Reading the interface between a nanobody and an antibiotic biosynthesis monooxygenase

The target is an antibiotic biosynthesis monooxygenase from Paracoccaceae, or possibly one domain of it. The site runs along a helical stretch, through a short loop and onto a strand.

Target sequence: MYKFIITIELEPGTRDQILARAPAAQAAARAEPGCLAYDFFTCTDDPDRLVFVEAWASKAAHEAHLEQEHTKAWIAFHEPKHRSFLFETINACA

Starting nanobody: QVQLVESGGGLVQAGDSLTLSCAASGRTSSIYSMGWFRQHPGKEREFVASIRVSNGITYYADSVKGRFTISRDDVKNMVYLQMNSLKPEDTAVYYCAAKLARRGTGTFTYNTYWGQGTQVTVSS

In silico complex, binder last:
């Protein structure tokens, strides 16, 4: 299993544009082979923070997801709106 | 870190063209992308255009597609915004932005750095 969390600080005023498209992005990704979770979260007290949690059956499944046209379009839409971006892999402790 | 200095702003008439330049200095080897934003009077800063350093892929706001072109000179660490068919509604302060990336074990991060801005005024 390949699982990670992405924390994004947004440029002010861009949150609602992203949230409007997020359900469609989630639906498209969740239909892909090997997608186990594809969830977007807001922060209750910081309108400029978004958290993405993804889980894939394998790293290869996630790499295939990145090649999909809908994924490329989604990234092209939200990436310019980031003040900062932090990707962290999630591993179970032994 | 990185310092970004914009130039090329000024007063032009509707229908004119103008080229903005942004020079990056400092930790330029870490640049993941560069781009342009603008801020209209009394409004929040909005995205205009960006370019990904690794593959040259460009992105544009709908309001400028077909009129504005972003390009980059890798050797000089310069990014340019060619603005054609300018309209009064393009009047704004234009900011250069750069995303600097870092990688670690199991992590990838980038932060956005800003220039001071250059004024573009388009009169009728």

Every structure here is a computed model, and every binding outcome is a prediction, with nothing measured. Numbering is sequential along each chain and follows no antibody scheme.

At the start, the binder's CDR3 loop pairs backbone to backbone with the target strand between Arg83 and Thr89. Binder Tyr32, Arg52 and Lys99 gather around target Glu79, while framework Phe37 and Phe47 rest on target Pro80. Each candidate is made from, and compared with, the best design so far, called the parent. All swaps are in the binder.

1. The first candidate changes tyrosine 32 to arginine, glycine 106 to tyrosine and threonine 107 to asparagine. Tyr32, in CDR1, hydrogen-bonds to target Glu79. In CDR3, Gly106 bonds through its backbone to target Thr89, and Thr107 grazes target Phe87 and Glu88. What's the verdict? Prediction: strongly unfavourable, with much weaker binding. The model cannot place the binder reliably, and no single swap can be blamed.

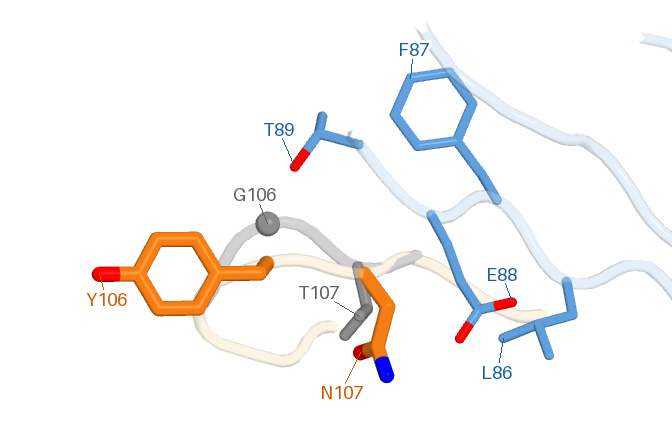
Glycine 106 to tyrosine and threonine 107 to asparagine near target Leu86 to Thr89, with old side chains gray, new ones orange and target residues blue. In every panel, a dashed line is a polar contact in that particular model; a bond that most other predictions lack is treated as absent in the text.

2. Binder Lys99, in CDR3, lies against target Glu79 and hydrogen-bonds to the backbone of target His82. Should changing lysine 99 to aspartate weaken binding? Prediction: yes, greatly. No dependable pose emerges. Aspartate probably suffers from bringing a negative charge near Glu79, and it cannot donate the hydrogen bond that lysine does.

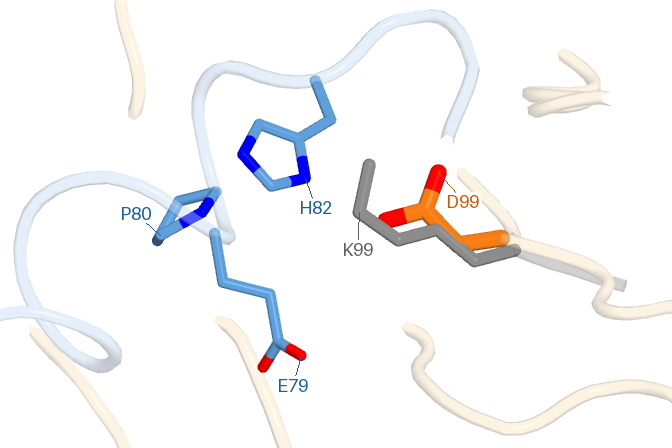
Lysine 99 to aspartate, laid onto the parent's pose, with target Glu79, Pro80 and His82.

3. Now take tyrosine 32 to lysine, phenylalanine 108 to methionine and tyrosine 110 to alanine. Tyr32 bonds to target Glu79. In CDR3, Phe108 covers target Phe85 and Phe87, Tyr110 touches target His82 and Phe85, and both pair with the strand's backbone. Would this help or hurt? Prediction: hurt, badly. The binder's placement becomes uncertain. Losing so much aromatic surface may be the cause, but the swaps cannot be separated.

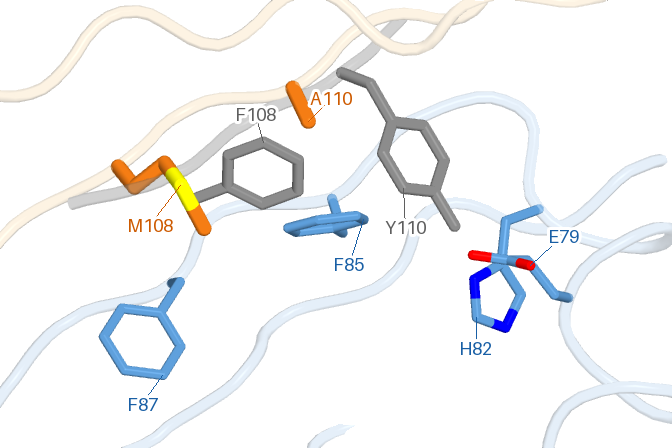
Tyrosine 110 to alanine and phenylalanine 108 to methionine, with target Glu79, His82, Phe85 and Phe87.

4. Binder Gly106 holds target Thr89 through backbone hydrogen bonds. Is glycine 106 to leucine better, worse or the same for binding? Prediction: far worse. Leucine keeps those bonds, so the contacts do not explain the drop. Perhaps the loop needs a backbone shape that glycine adopts more easily.

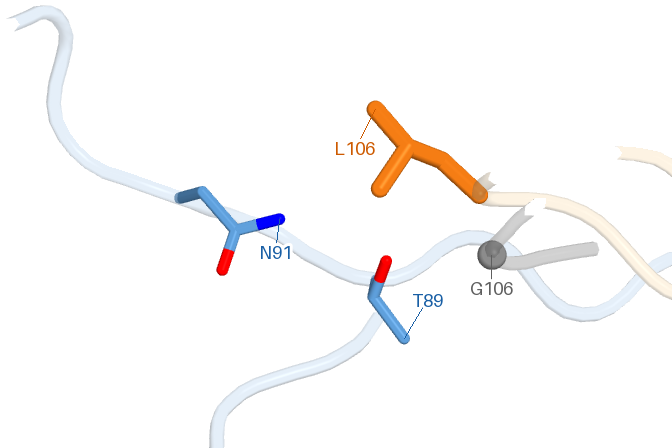
Glycine 106 to leucine, with target Thr89 and Asn91.

5. This candidate combines serine 50 to threonine, threonine 107 to isoleucine and phenylalanine 108 to leucine. Ser50, in CDR2, has no lasting contact with the target, Thr107 brushes target Phe87 and Glu88, and Phe108 lies on target Phe85 and Phe87. Does the fit improve? Prediction: no, binding worsens sharply. There is no trustworthy complex to inspect, so the responsible swap is unknown.

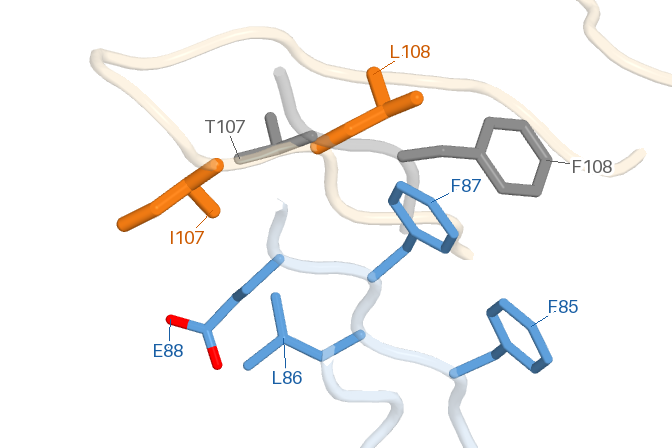
Phenylalanine 108 to leucine and threonine 107 to isoleucine, with target Phe85 to Glu88.

6. Say we change only threonine 107 to proline, where the old residue just skims target Phe87 and Glu88. Gain, loss or no real change? Prediction: a large loss. Proline makes no stable contact, and the pose shifts. Binder Ile57 and Tyr59 gain packing on the target's helical stretch, but Gly106 releases target Thr89 and Lys99 loses its bond to target His82. Proline's rigid ring probably distorts the backbone that pairs with the strand.

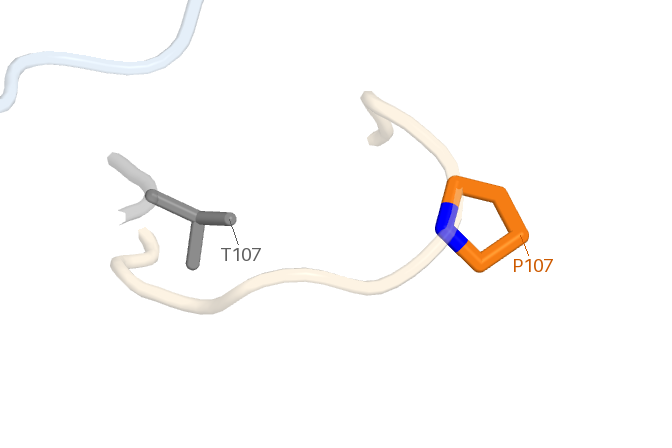
Threonine 107 to proline, with the old binder laid onto the new pose and no target residue close enough to draw.

7. Binder Tyr110 hydrogen-bonds to target His82, rests on His82 and Phe85, and pairs with the Phe85 backbone. What's the verdict on tyrosine 110 to tryptophan? Prediction: unfavourable, with weaker binding. Tryptophan keeps only the packing on Phe85. Binder Lys99 and Thr112 also lose bonds around target His82 and Arg83, despite new packing on the helical stretch. The larger ring, lacking tyrosine's hydroxyl, seems to unsettle this parent's polar network.

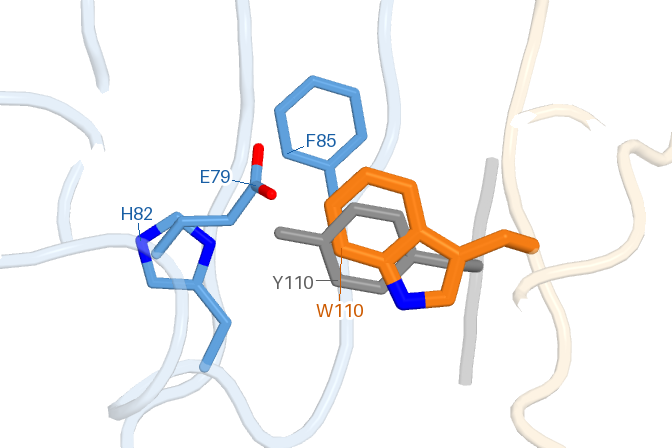
Tyrosine 110 to tryptophan, with target Glu79, His82 and Phe85.

8. Binder Asn111, in CDR3, lies at the margin of target Arg83 and Ser84. Should asparagine 111 to threonine bind worse than the parent? Prediction: no, about the same. Threonine touches those residues just as lightly, and binder Lys99 adds a bond to the backbone of target Glu79. Either small polar side chain seems acceptable here. The swap is not carried forward.

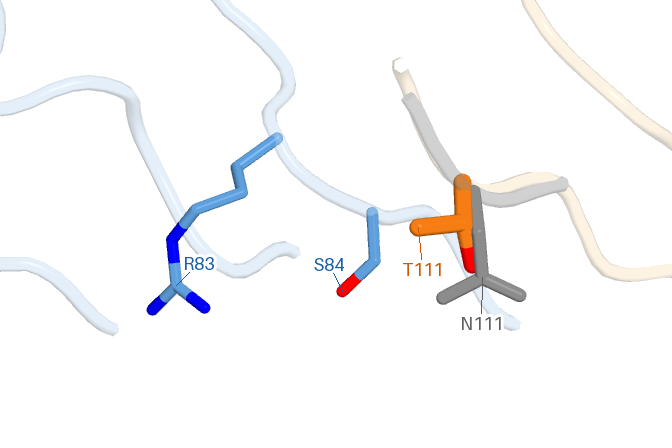
Asparagine 111 to threonine, with target Arg83 and Ser84.

9. Consider tyrosine 59 to leucine, threonine 107 to tyrosine and tyrosine 110 to arginine. Tyr59, in CDR2, sits on target Ala76, Thr107 grazes the strand, and Tyr110 engages target His82 and Phe85. Would these help or hurt? Prediction: hurt, severely. The model finds no convincing arrangement. Swaps at 107 and 110 have already fared poorly alone, but with different side chains, so the cause remains open.

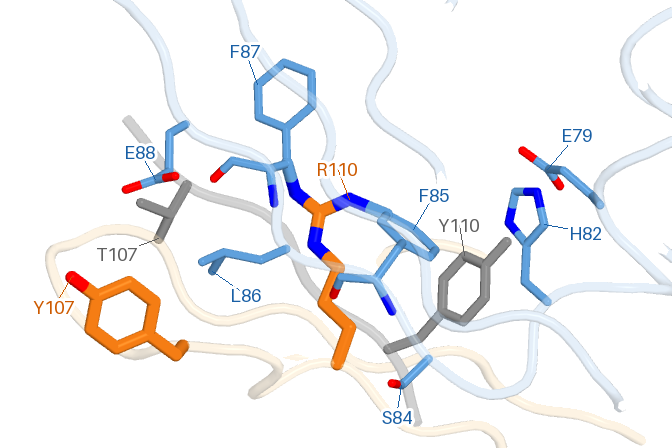
Tyrosine 110 to arginine and threonine 107 to tyrosine, with target Glu79, His82 and Ser84 to Glu88.

10. Binder Thr109, in CDR3, hydrogen-bonds to the backbone of target Phe85 and leans on target Leu86. Is threonine 109 to arginine better, worse or the same? Prediction: better. Arginine gives up the hydrogen bond and still touches Leu86. Its long hydrocarbon stem may cover the leucine well while its charge stays in water, though the contacts alone do not account for the gain. This candidate becomes the parent.

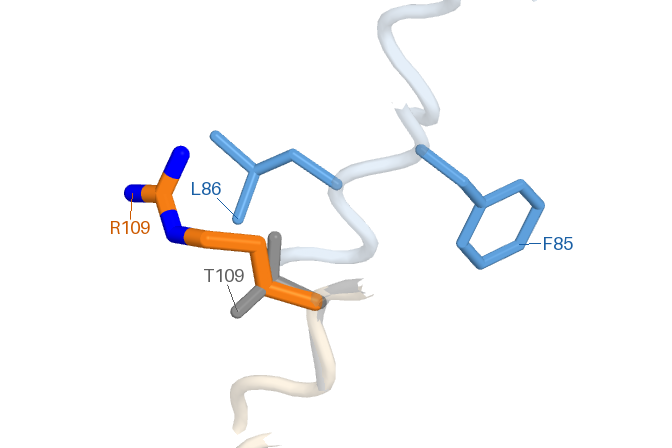
Threonine 109 to arginine, with target Phe85 and Leu86.

11. Binder Tyr32 still hydrogen-bonds to target Glu79. Does tyrosine 32 to asparagine improve complementarity? Prediction: no, binding becomes much worse. Asparagine makes no lasting contact. Binder Arg52 also loses its salt bridge to Glu79, Tyr59 leaves target Ala76, and Lys99 loses its bond to target His82. Asparagine can donate a hydrogen bond, but is probably too short to reach.

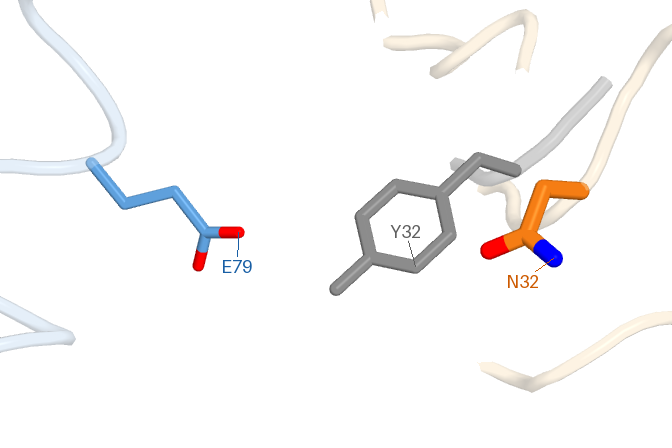
Tyrosine 32 to asparagine, with target Glu79.

12. Say we change tyrosine 110 to methionine, replacing the ring that bonds to target His82 and packs against His82 and Phe85. Gain, loss or no real change? Prediction: a large loss. Methionine keeps the packing and backbone pairing with Phe85 but abandons His82. Binder Thr112 loses its bond to His82 and its packing on target Arg83, while Phe47 and Tyr59 gain helix contacts. In this parent, weaker support around His82 is a plausible cause.

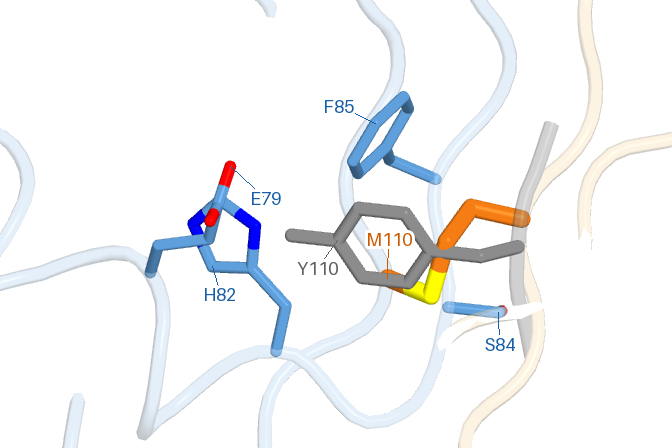
Tyrosine 110 to methionine, with target Glu79, His82, Ser84 and Phe85.

13. Next come tyrosine 32 to leucine, threonine 107 to asparagine and threonine 112 to glutamate. Tyr32 bonds to target Glu79, Thr107 touches the strand lightly, and Thr112, in CDR3, bonds to the backbone of target His82 and Arg83. What's the verdict? Prediction: very unfavourable for binding. The pose is too uncertain to read. Leucine cannot hydrogen-bond to Glu79 through its side chain, but the other swaps may matter too.

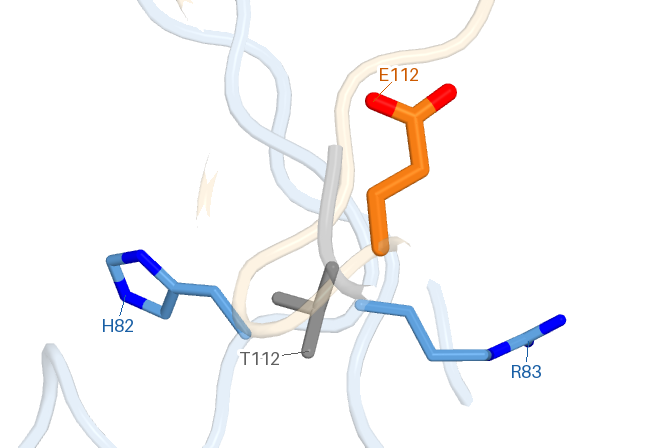
Threonine 112 to glutamate, laid onto the parent's pose, with target His82 and Arg83.

14. Binder Lys99 lies along target Glu79 and bonds to the His82 backbone. Should lysine 99 to arginine bind worse than the parent? Prediction: yes, worse. Arginine forms a salt bridge and a backbone bond with Glu79, and helix packing grows. However, binder Tyr110 loses its packing on His82 and its pairing with target Phe85, and Thr112 loses its bond to His82. The bulkier arginine may crowd Tyr110.

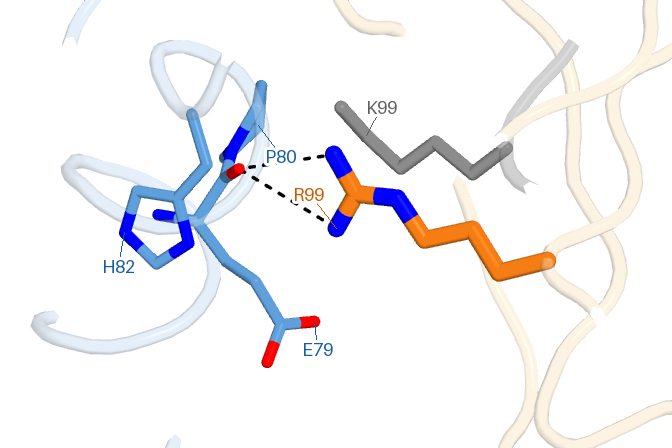
Lysine 99 to arginine, with target Glu79, Pro80 and His82.

15. Binder Phe108 covers target Phe85 and Phe87 and pairs with the Phe87 backbone. Would phenylalanine 108 to glycine help or hurt? Prediction: neither, really. The pairing survives without the ring. Binder Tyr32 now reaches Phe85, and Phe47 and Ile57 settle on target Ala76 and Leu66. These contacts may offset the missing ring and the bonds lost from Gly106 to target Thr89 and Tyr110 to target His82. The parent stays.

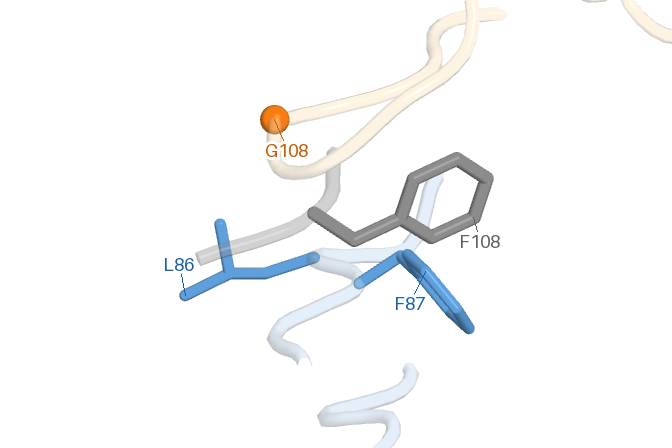
Phenylalanine 108 to glycine, with the old binder laid onto the new pose, beside target Leu86 and Phe87.

16. Take the same ring off target Phe85 and Phe87, this time with phenylalanine 108 to glutamate. Better, worse or the same? Prediction: better. Glutamate keeps the backbone pairing with Phe87, and binder Tyr32, Phe47 and Ile57 gain the packing seen with glycine. Lys99 and Tyr110 lose their bonds to target His82, and Gly106 loses part of its hold on target Thr89. The contacts do not explain the advantage over glycine, although glutamate may hold a strand shape more firmly. This candidate, carrying Arg109 and Glu108, becomes the parent.

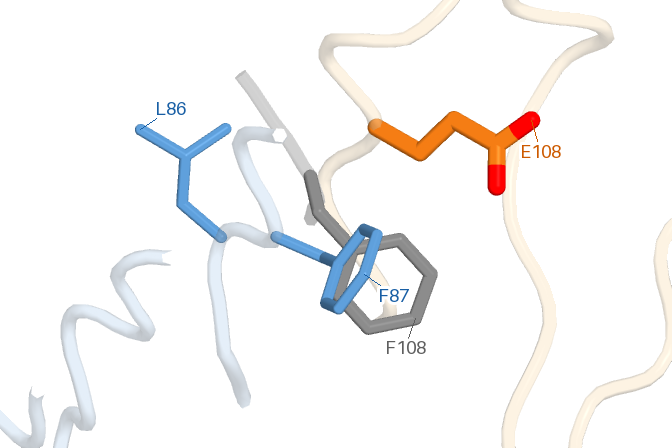
Phenylalanine 108 to glutamate, with the old binder laid onto the new pose, beside target Leu86 and Phe87.

17. Binder Thr105, in CDR3, has no persistent contact with the target. Does threonine 105 to valine improve the fit? Prediction: no, binding worsens greatly. Valine also stays clear of the target, yet binder Tyr32 loses its bond to target Glu79, Lys99 leaves target His82, and Thr112 unpairs from target Arg83. The swap trades a hydroxyl for a methyl, so that hydroxyl may help shape the loop.

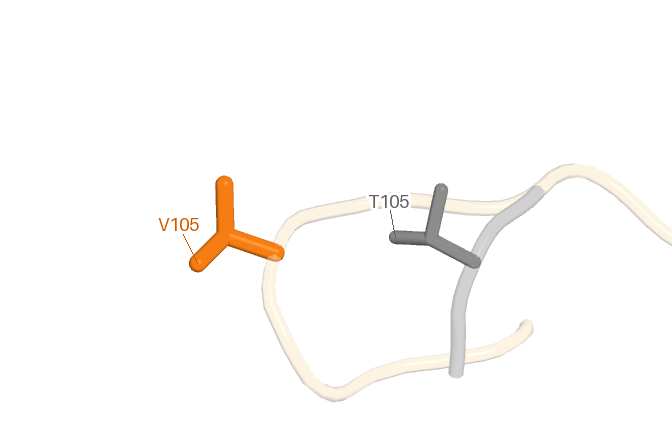
Threonine 105 to valine, with the old binder laid onto the new pose and no target residue close enough to draw.

18. Say we combine serine 29 to leucine, lysine 99 to arginine and tyrosine 110 to methionine. Ser29, in CDR1, makes no regular target contact. In this parent, Lys99 rests on target His82 and Phe85, while Tyr110 packs and pairs with Phe85. Gain, loss or no real change? Prediction: gain. Arg99 keeps lysine's packing and adds bonds to the backbone of target Glu79 and His82. Met110 keeps tyrosine's contacts, Leu29 stays off the target, and Thr112 unpairs from target Arg83. Arg99 and Met110 each fared poorly alone in a parent with Phe108. Perhaps methionine makes room for arginine, or Glu108 changes the setting, but no swap can take sole credit. All are kept.

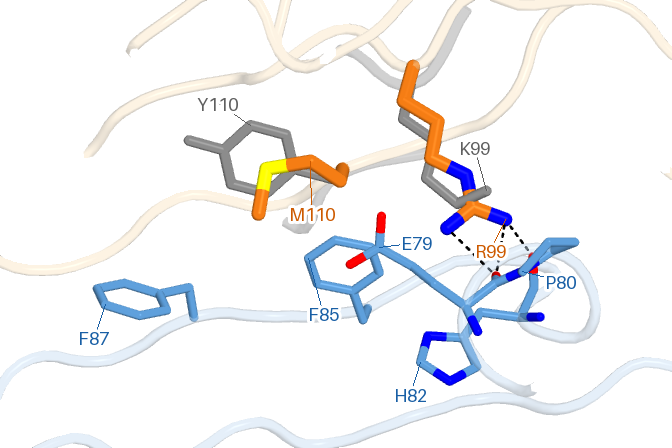
Lysine 99 to arginine and tyrosine 110 to methionine, with target Glu79, Pro80, His82, Phe85 and Phe87.

Candidate 18 is the best design overall, carrying Leu29, Arg99, Glu108, Arg109 and Met110. It is predicted to bind far better than the start, and its interface is modelled with confidence.

Final nanobody: QVQLVESGGGLVQAGDSLTLSCAASGRTLSIYSMGWFRQHPGKEREFVASIRVSNGITYYADSVKGRFTISRDDVKNMVYLQMNSLKPEDTAVYYCAARLARRGTGTERMNTYWGQGTQVTVSS

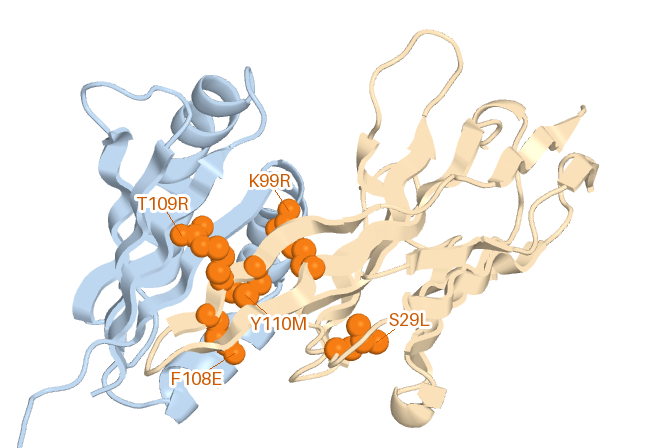
The whole final complex, with the target pale blue, the binder pale orange and side chains that differ from the start as orange spheres.

So what does this target want from a binder? Along its strand, the predictions favor backbone pairing from binder positions 106, 108 and 110 to target Thr89, Phe87 and Phe85. They favor glycine at 106, arginine at 109 over target Leu86, and glutamate at 108, where an aromatic ring is dispensable.

Around target Glu79 and His82, they favor long hydrogen-bond donors: binder Tyr32, Arg52 and a positive side chain at 99. Arginine there and methionine at 110 are favored only together, alongside Glu108 and Leu29. On the helical stretch, the best model uses hydrophobic and aromatic side chains, with binder Phe37 and Phe47 on target Pro80, and Ile57 and Tyr59 spanning target Leu66 to Ala76, though none is tested alone.

The predictions argue against a negative charge at 99, a short side chain at 32 and tryptophan at 110. They also disfavor valine at 105, leucine at 106 and proline at 107, which suggests that the shape of CDR3 matters even where its side chains hardly meet the target.